Edits to a minibinder against a Nocardia DUF6907 protein

The target was a DUF6907 domain-containing protein from unclassified Nocardia.

Target sequence: MSQNPCPRWCSEHIYLNAADPDAEPLHRSAPEELAISGTNLAQVSAMVRVRIEGAYTPEGFFEEWAEFNIAGNDTELTAVELRALARLLDRTADRLQGTG

Starting binder sequence: SMTVEDLLDLLSAYPSSFEEAVDIVREFARRADAASADIDVADGRVRLRLRLYDGSLRTIEVQQIRGALLRVQIYENGVLAETREFLLKRRPR

A model of the two together, with the target as the first chain:
């Protein structure tokens, strides 16, 4: 019977469906951000932003994903995809630290 | 006839599945004030291309991003003009 109205990570409700007064919100966490200096010596920054989003599916299951944004480009990732990306980045960083 | 705003209102209020959203897009295509309409439906995506009477092209693409989330993108002459997102309506259990 315990029903949490929000996930623990939720800090914001977004009501996307303006024409449906009974619509449930999209749940959204606070963002975590990382500023990246680009390859340009003029210190052009790309902002990476990650936050968790979630909503109930039509079937009544709560679905959550990561909103991953780099330089204004959004993509939605599952936890599995997010971990795969992290491993890819880590491996690539290791290659950069190698002999060549 | 139906306007794009009417389409967005319907997509905001009614579908509880992607298939229902496709049905709404099809009805919009039949009732839009356009010279011709072409619909392409694929897994999780419907794309409507309208040729307007002034010769311009409007493309409306509806995608199911996740189980709960639709994304609607409206292009005018190949340029993205608007993006909207809607949650699919929750069904009774």
């Amino acid at each position: 019977m315990s029903q949490n109205p929000c996930p623990r990570w939720c800090s914001e409700h977004i009501y996307l469906n303006a024409a449906d007064p009974d619509a449930e919100p999209l749940h959204r966490s606070a963002p975590e951000e990382l500023a990246i200096s680009g390859t340009n010596l003029a210190q052009v920054s790309a902002m990476v932003r990650v936050r968790i989003e979630g909503a109930y599916t039509p079937e009544g299951f709560f679905e959550e994903w990561a909103e991953f944004n780099i330089a204004g480009n959004d993509t939605e990732l599952t936890a599995v995809e997010l971990r795969a990306l992290a491993r890819l980045l880590d491996r690539t960083a290791d290659r950069l630290q190698g002999t060549g | 006839s139906m306007t794009v705003e009417d389409l967005l209102d319907l997509l905001s209020a009614y579908p509880s599945s992607f298939e229902e959203a496709v049905d709404i897009v099809r009805e919009f295509a039949r009732r839009a004030d356009a010279a011709s309409a072409d619909i392409d439906v694929a897994d999780g995506r419907v794309r409507l291309r309208l040729r307007l009477y002034d010769g311009s092209l409007r493309t409306i693409e509806v995608q199911q991003i996740r189980g709960a989330l639709l994304r609607v993108q409206i292009y005018e002459n190949g340029v993205l003009a608007e993006t909207r997102e809607f949650l699919l309506k929750r069904r009774p259990r």

All structures and binding changes described here were computed predictions, not experimental observations.

1. Introducing F86I into the binder lowered its predicted affinity. Phe86, on strand 5, had rested against target Asn17, whereas isoleucine only grazed target Leu16. Binder Ser12 also lost its hydrogen bonds to the backbone of target Ala18 and Ala19, suggesting that the ring helped seat this target loop.

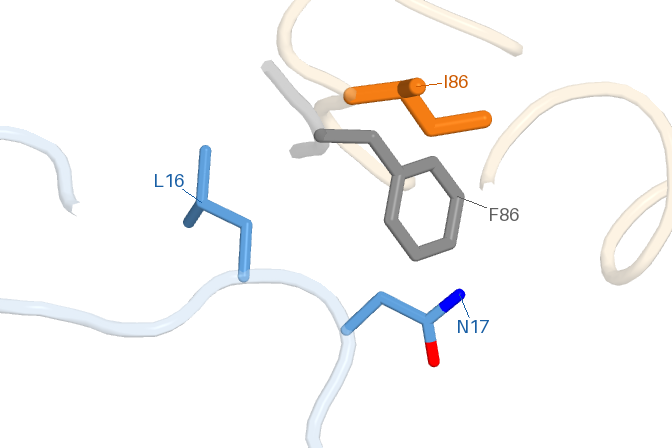
F86I beside target Leu16 and Asn17, with the old side chain gray, the new one orange and target residues blue. Each close-up shows one of several predicted models, with close polar atoms joined by dashes; the text follows the consensus of the predictions, so the two can differ.

2. The modelled effect of A13Q+K89E+R90Q+R91M on binding was detrimental. The binder's C-terminal loop gave up two salt bridges, from Lys89 to target Asp20 and from Arg90 to target Glu24, and Glu89 placed a like charge near Asp20. Binder Ser12 lost the same two bonds. New hydrogen bonds from Glu89 and Gln90 apparently did not compensate.

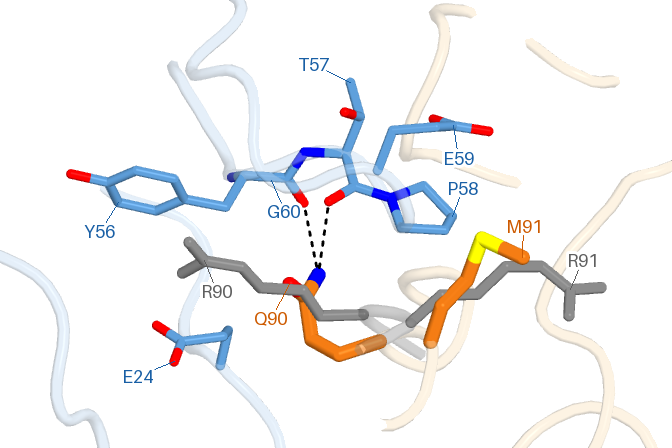
R90Q+R91M beside target Glu24, Tyr56, Thr57, Pro58 and Glu59.

3. Prediction placed G67A+V79R+K89R about level with the current lead, still the starting design, and the edits were not kept. In the binder's loops, Ala67 preserved the backbone hydrogen bond to target Glu63, and Arg89 the salt bridge to target Asp20. Position 79, on strand 5, made no lasting contact before or after.

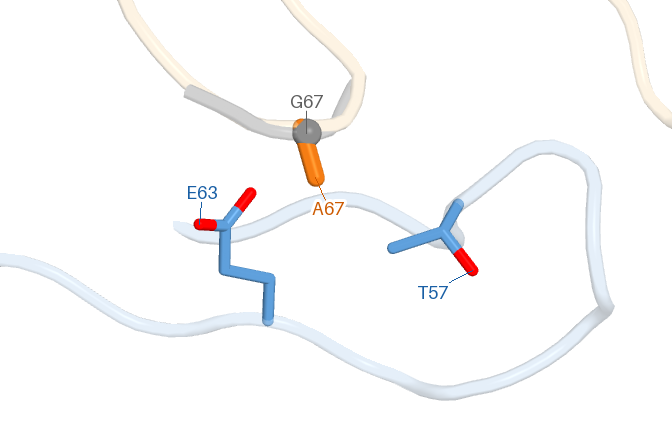
G67A beside target Thr57 and Glu63.

4. Introducing R66H+L69I+R90Y lowered the expected affinity. Arg66, on binder strand 3, had paired with target Glu81 and bonded to the backbone of target Glu76; the shorter histidine kept only its packing against target Trp65. Binder Tyr90 retained its neighbors but could not form the Glu24 salt bridge. Either lost charge may have mattered.

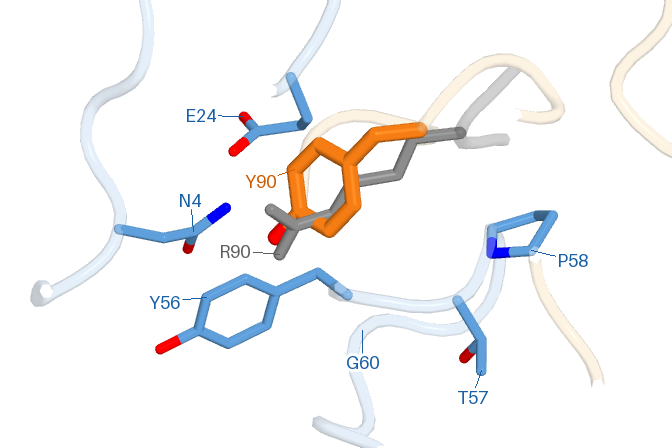
R90Y beside target Glu24, Tyr56 and Gly60.

5. The computed effect of G67F+E85M+L87E on binding was strongly detrimental. This candidate could not be placed reliably on the target, so its contacts were unknown. Binder Leu87, on strand 5, had lain against target Leu16, Leu26 and Ala55, a nonpolar patch probably ill suited to a carboxylate, although the other edits may have contributed.

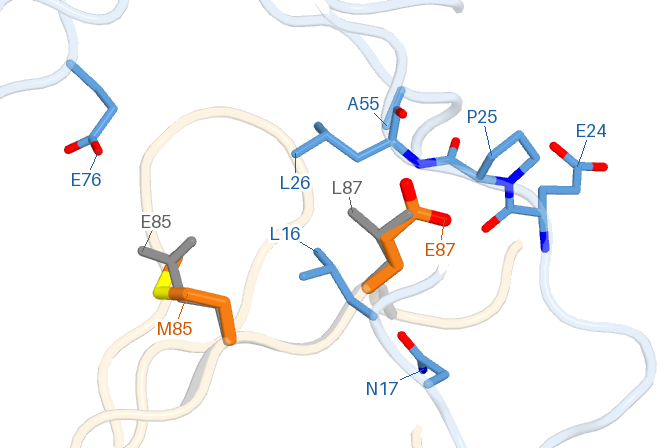
L87E+E85M laid onto the earlier design's pose, beside target Leu16, Leu26, Ala55 and Glu76.

6. Modelling placed I65A+G67D+E85A+R90Q far below the current lead. Again no dependable binding geometry emerged. The edits shortened side chains that had touched target Glu76 and Leu16, added an acid where the binder had met target Glu63, and removed the partner of target Glu24. Their separate costs were unresolved.

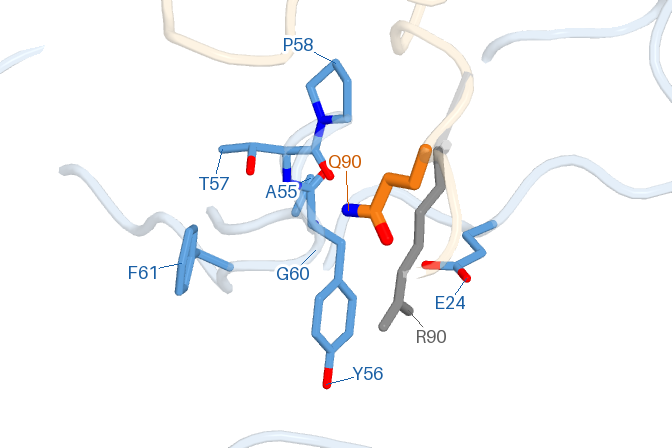
R90Q laid onto the earlier design's pose, beside target Glu24, Tyr56 and Gly60.

7. Introducing G67S+A68P+E85K+R91K raised the predicted affinity, and this candidate became the current lead. Binder Ala68 had packed only against target Thr57; proline gave up a backbone hydrogen bond but also covered target Ala55, Tyr56, Glu63 and Trp65, while Ser67 kept its bond to Glu63. On strand 5, Glu85 had sat near the like-charged target Glu76, whereas lysine paired with both Glu76 and Asp74. Binder Lys91 added a salt bridge to target Glu59. Broader packing and better charge matching plausibly both helped.

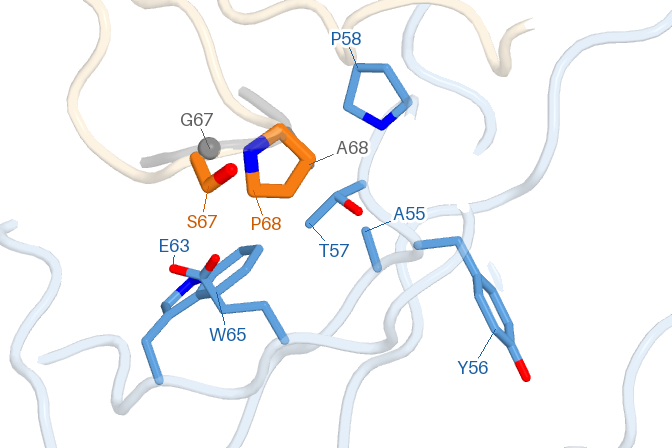
A68P+G67S beside target Ala55, Tyr56, Thr57, Glu63 and Trp65.

8. The predicted effect of I65R+F86L+K89Y+R90T on binding was strongly detrimental. Binder Tyr89 and Thr90 offered hydrogen bonds and packing in place of salt bridges to target Asp20 and Glu24. Arg65 only skimmed target Glu76, Leu86 lost target Asn17, and helix 1 lost contacts with target Ala18 and Ala19. These losses probably accumulated.

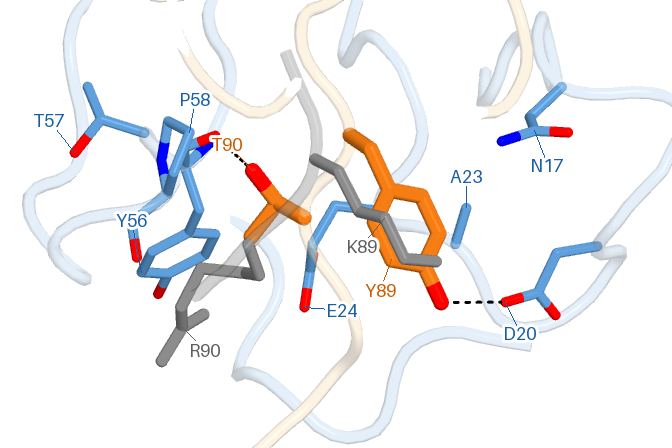
R90T+K89Y beside target Asp20, Ala23, Glu24 and Tyr56.

9. Computation placed K85T far below the current lead. The short, neutral threonine lost the salt bridges to target Asp74 and Glu76 and scarcely reached target Leu16. This single edit showed that the design depended on Lys85, probably for both its charge and its long aliphatic stem.

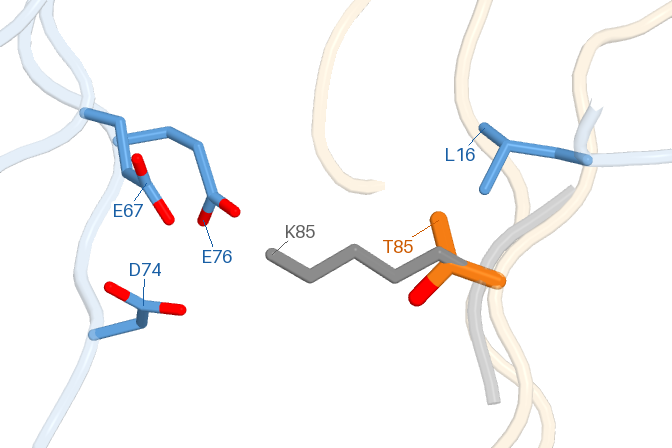
K85T beside target Leu16, Glu67, Asp74 and Glu76.

10. Introducing F86N sharply lowered the modelled affinity. As with isoleucine, packing against target Asn17 disappeared along with the bonds from binder Ser12 to target Ala18 and Ala19. Binder Lys85 gained salt bridges to target Glu53 and Glu67 but also approached target Arg28. A small polar amide seemed a poor substitute for the ring.

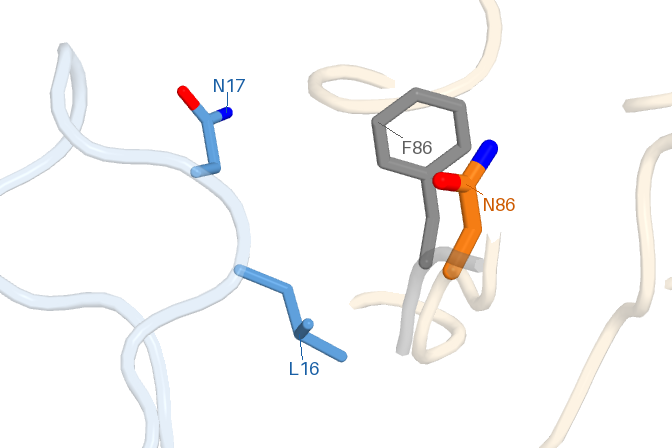
F86N beside target Leu16 and Asn17.

11. The expected effect of A13L on binding was roughly neutral, and the current lead stood. On helix 1, leucine kept alanine's contact with target Ala19 and extended to Asp20. The site appeared to accommodate bulk without rewarding it.

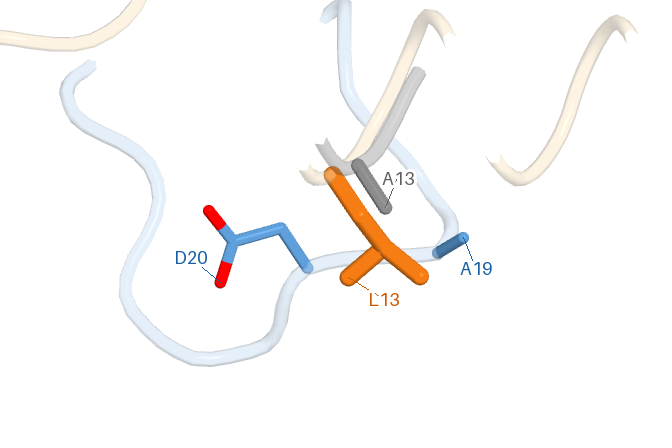
A13L beside target Ala19 and Asp20.

12. Prediction placed S12L+P68W+R93H far below the current lead. No trustworthy complex was obtained. Leucine lacked the hydroxyl with which binder Ser12 had bonded to the target backbone, and tryptophan may have been too large for the Pro68 site. Binder Arg93 had made no persistent contact, making the other two edits likelier causes.

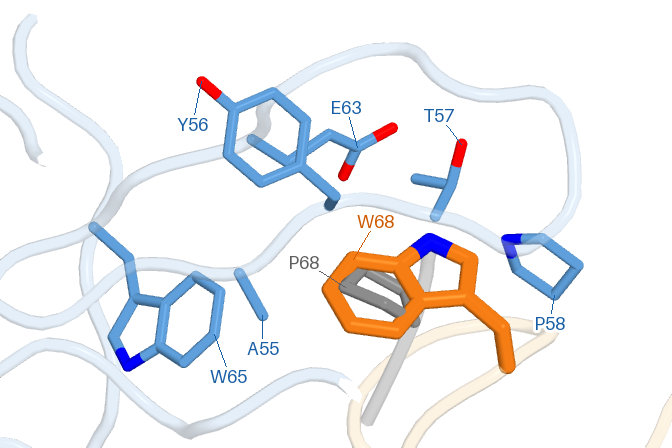
P68W beside target Ala55, Tyr56, Thr57, Glu63 and Trp65.

13. Introducing A13P+F86Y+K91R lowered the computed affinity. Binder Tyr86, though aromatic, lost the packing against target Asn17, and Arg91, though positive, lost the salt bridge to target Glu59. Pro13 no longer rested on target Ala19 and may have disturbed helix 1. Binder Ser12 and Ser67 also lost hydrogen bonds.

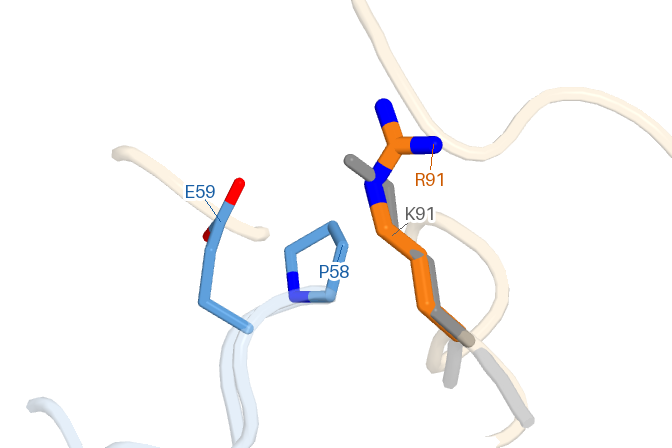
K91R beside target Pro58 and Glu59.

14. The modelled effect of A13M+S67R+K85H+R90Y on binding was detrimental. Binder Arg67 exchanged the hydrogen bond to target Glu63 for a salt bridge to Glu59. His85 and Tyr90 kept their packing but lost salt bridges to target Asp74, Glu76 and Glu24, suggesting that packing alone was insufficient there.

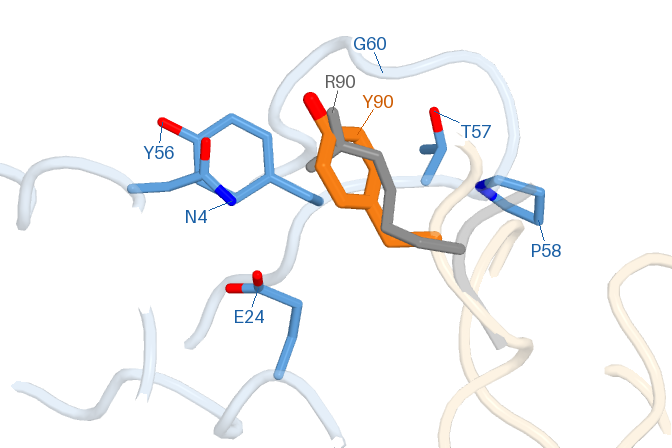
R90Y beside target Glu24, Tyr56 and Gly60.

15. Modelling placed L11F+A13L+R71K above the current lead, and all three edits were carried forward. On helix 1, Phe11 brushed target Asn17 where leucine had made no stable contact, Leu13 again reached target Asp20, and Asp9 gained contact with target Ala19. On strand 4, position 71 shifted its glancing contact from target Glu76 to Asp74. Since A13L alone had been neutral, the gain probably required at least one other edit, but the contacts did not clearly explain it.

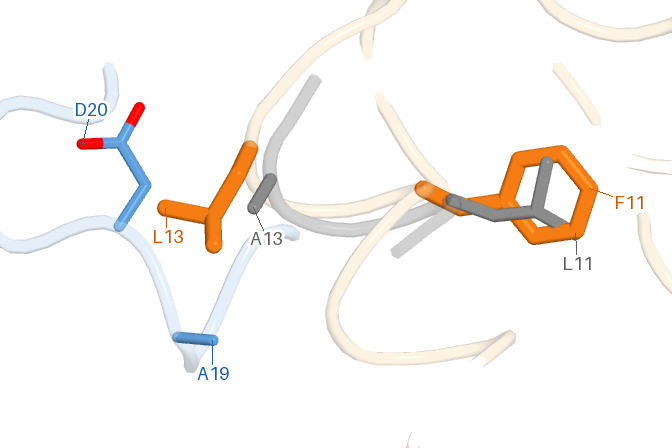
A13L+L11F beside target Ala19 and Asp20.

16. Introducing I65V raised the predicted affinity, and the edit was kept. Valine, one carbon smaller and likewise suited to a strand, lay against target Glu76 as isoleucine had. The unchanged contact left the gain unexplained.

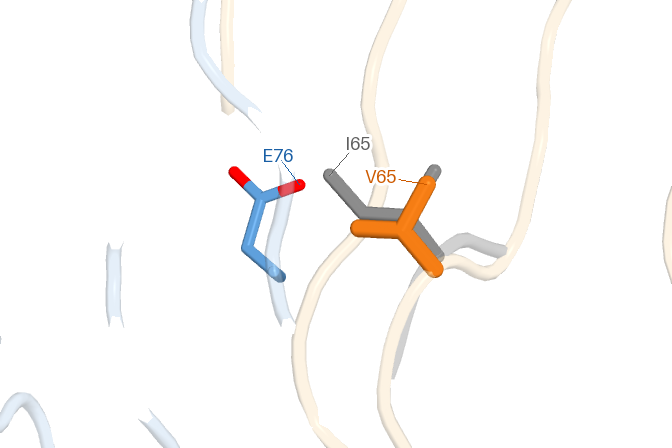
I65V beside target Glu76.

The best design overall was candidate 16, which carried L11F+A13L+I65V+G67S+A68P+R71K+E85K+R91K. It was predicted to bind far better than the starting design, with a confidently modelled interface.

Final binder sequence: SMTVEDLLDLFSLYPSSFEEAVDIVREFARRADAASADIDVADGRVRLRLRLYDGSLRTIEVQQVRSPLLKVQIYENGVLAETRKFLLKRKPR

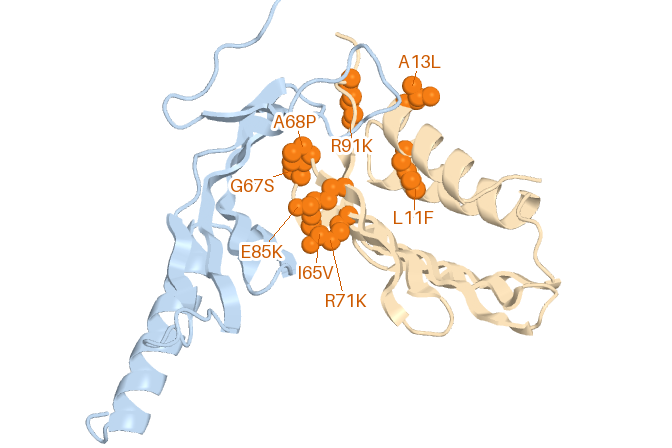
The final complex, with the target pale blue, the binder pale orange and side chains that differ from the start as orange spheres.

Against this acidic target, the predictions favored long, positive binder side chains: above all Lys85 for target Asp74 and Glu76, and, on evidence from combined edits, Arg66 for Glu81, Lys89 or Arg89 for Asp20, Arg90 for Glu24 and Lys91 for Glu59. Binder Lys71 also paired with target Glu76 in the final model. For packing, they favored binder Phe86 against target Asn17, Leu87 on the nonpolar patch, Pro68 by target Tyr56 and Trp65, and a compact Val65, with Ser12 bonding to the target backbone. They disfavored replacing Phe86 or Lys85, as well as combinations that removed positive charges, added acids at binder positions 67, 87 or 89, or put bulky side chains at 12, 67 or 68.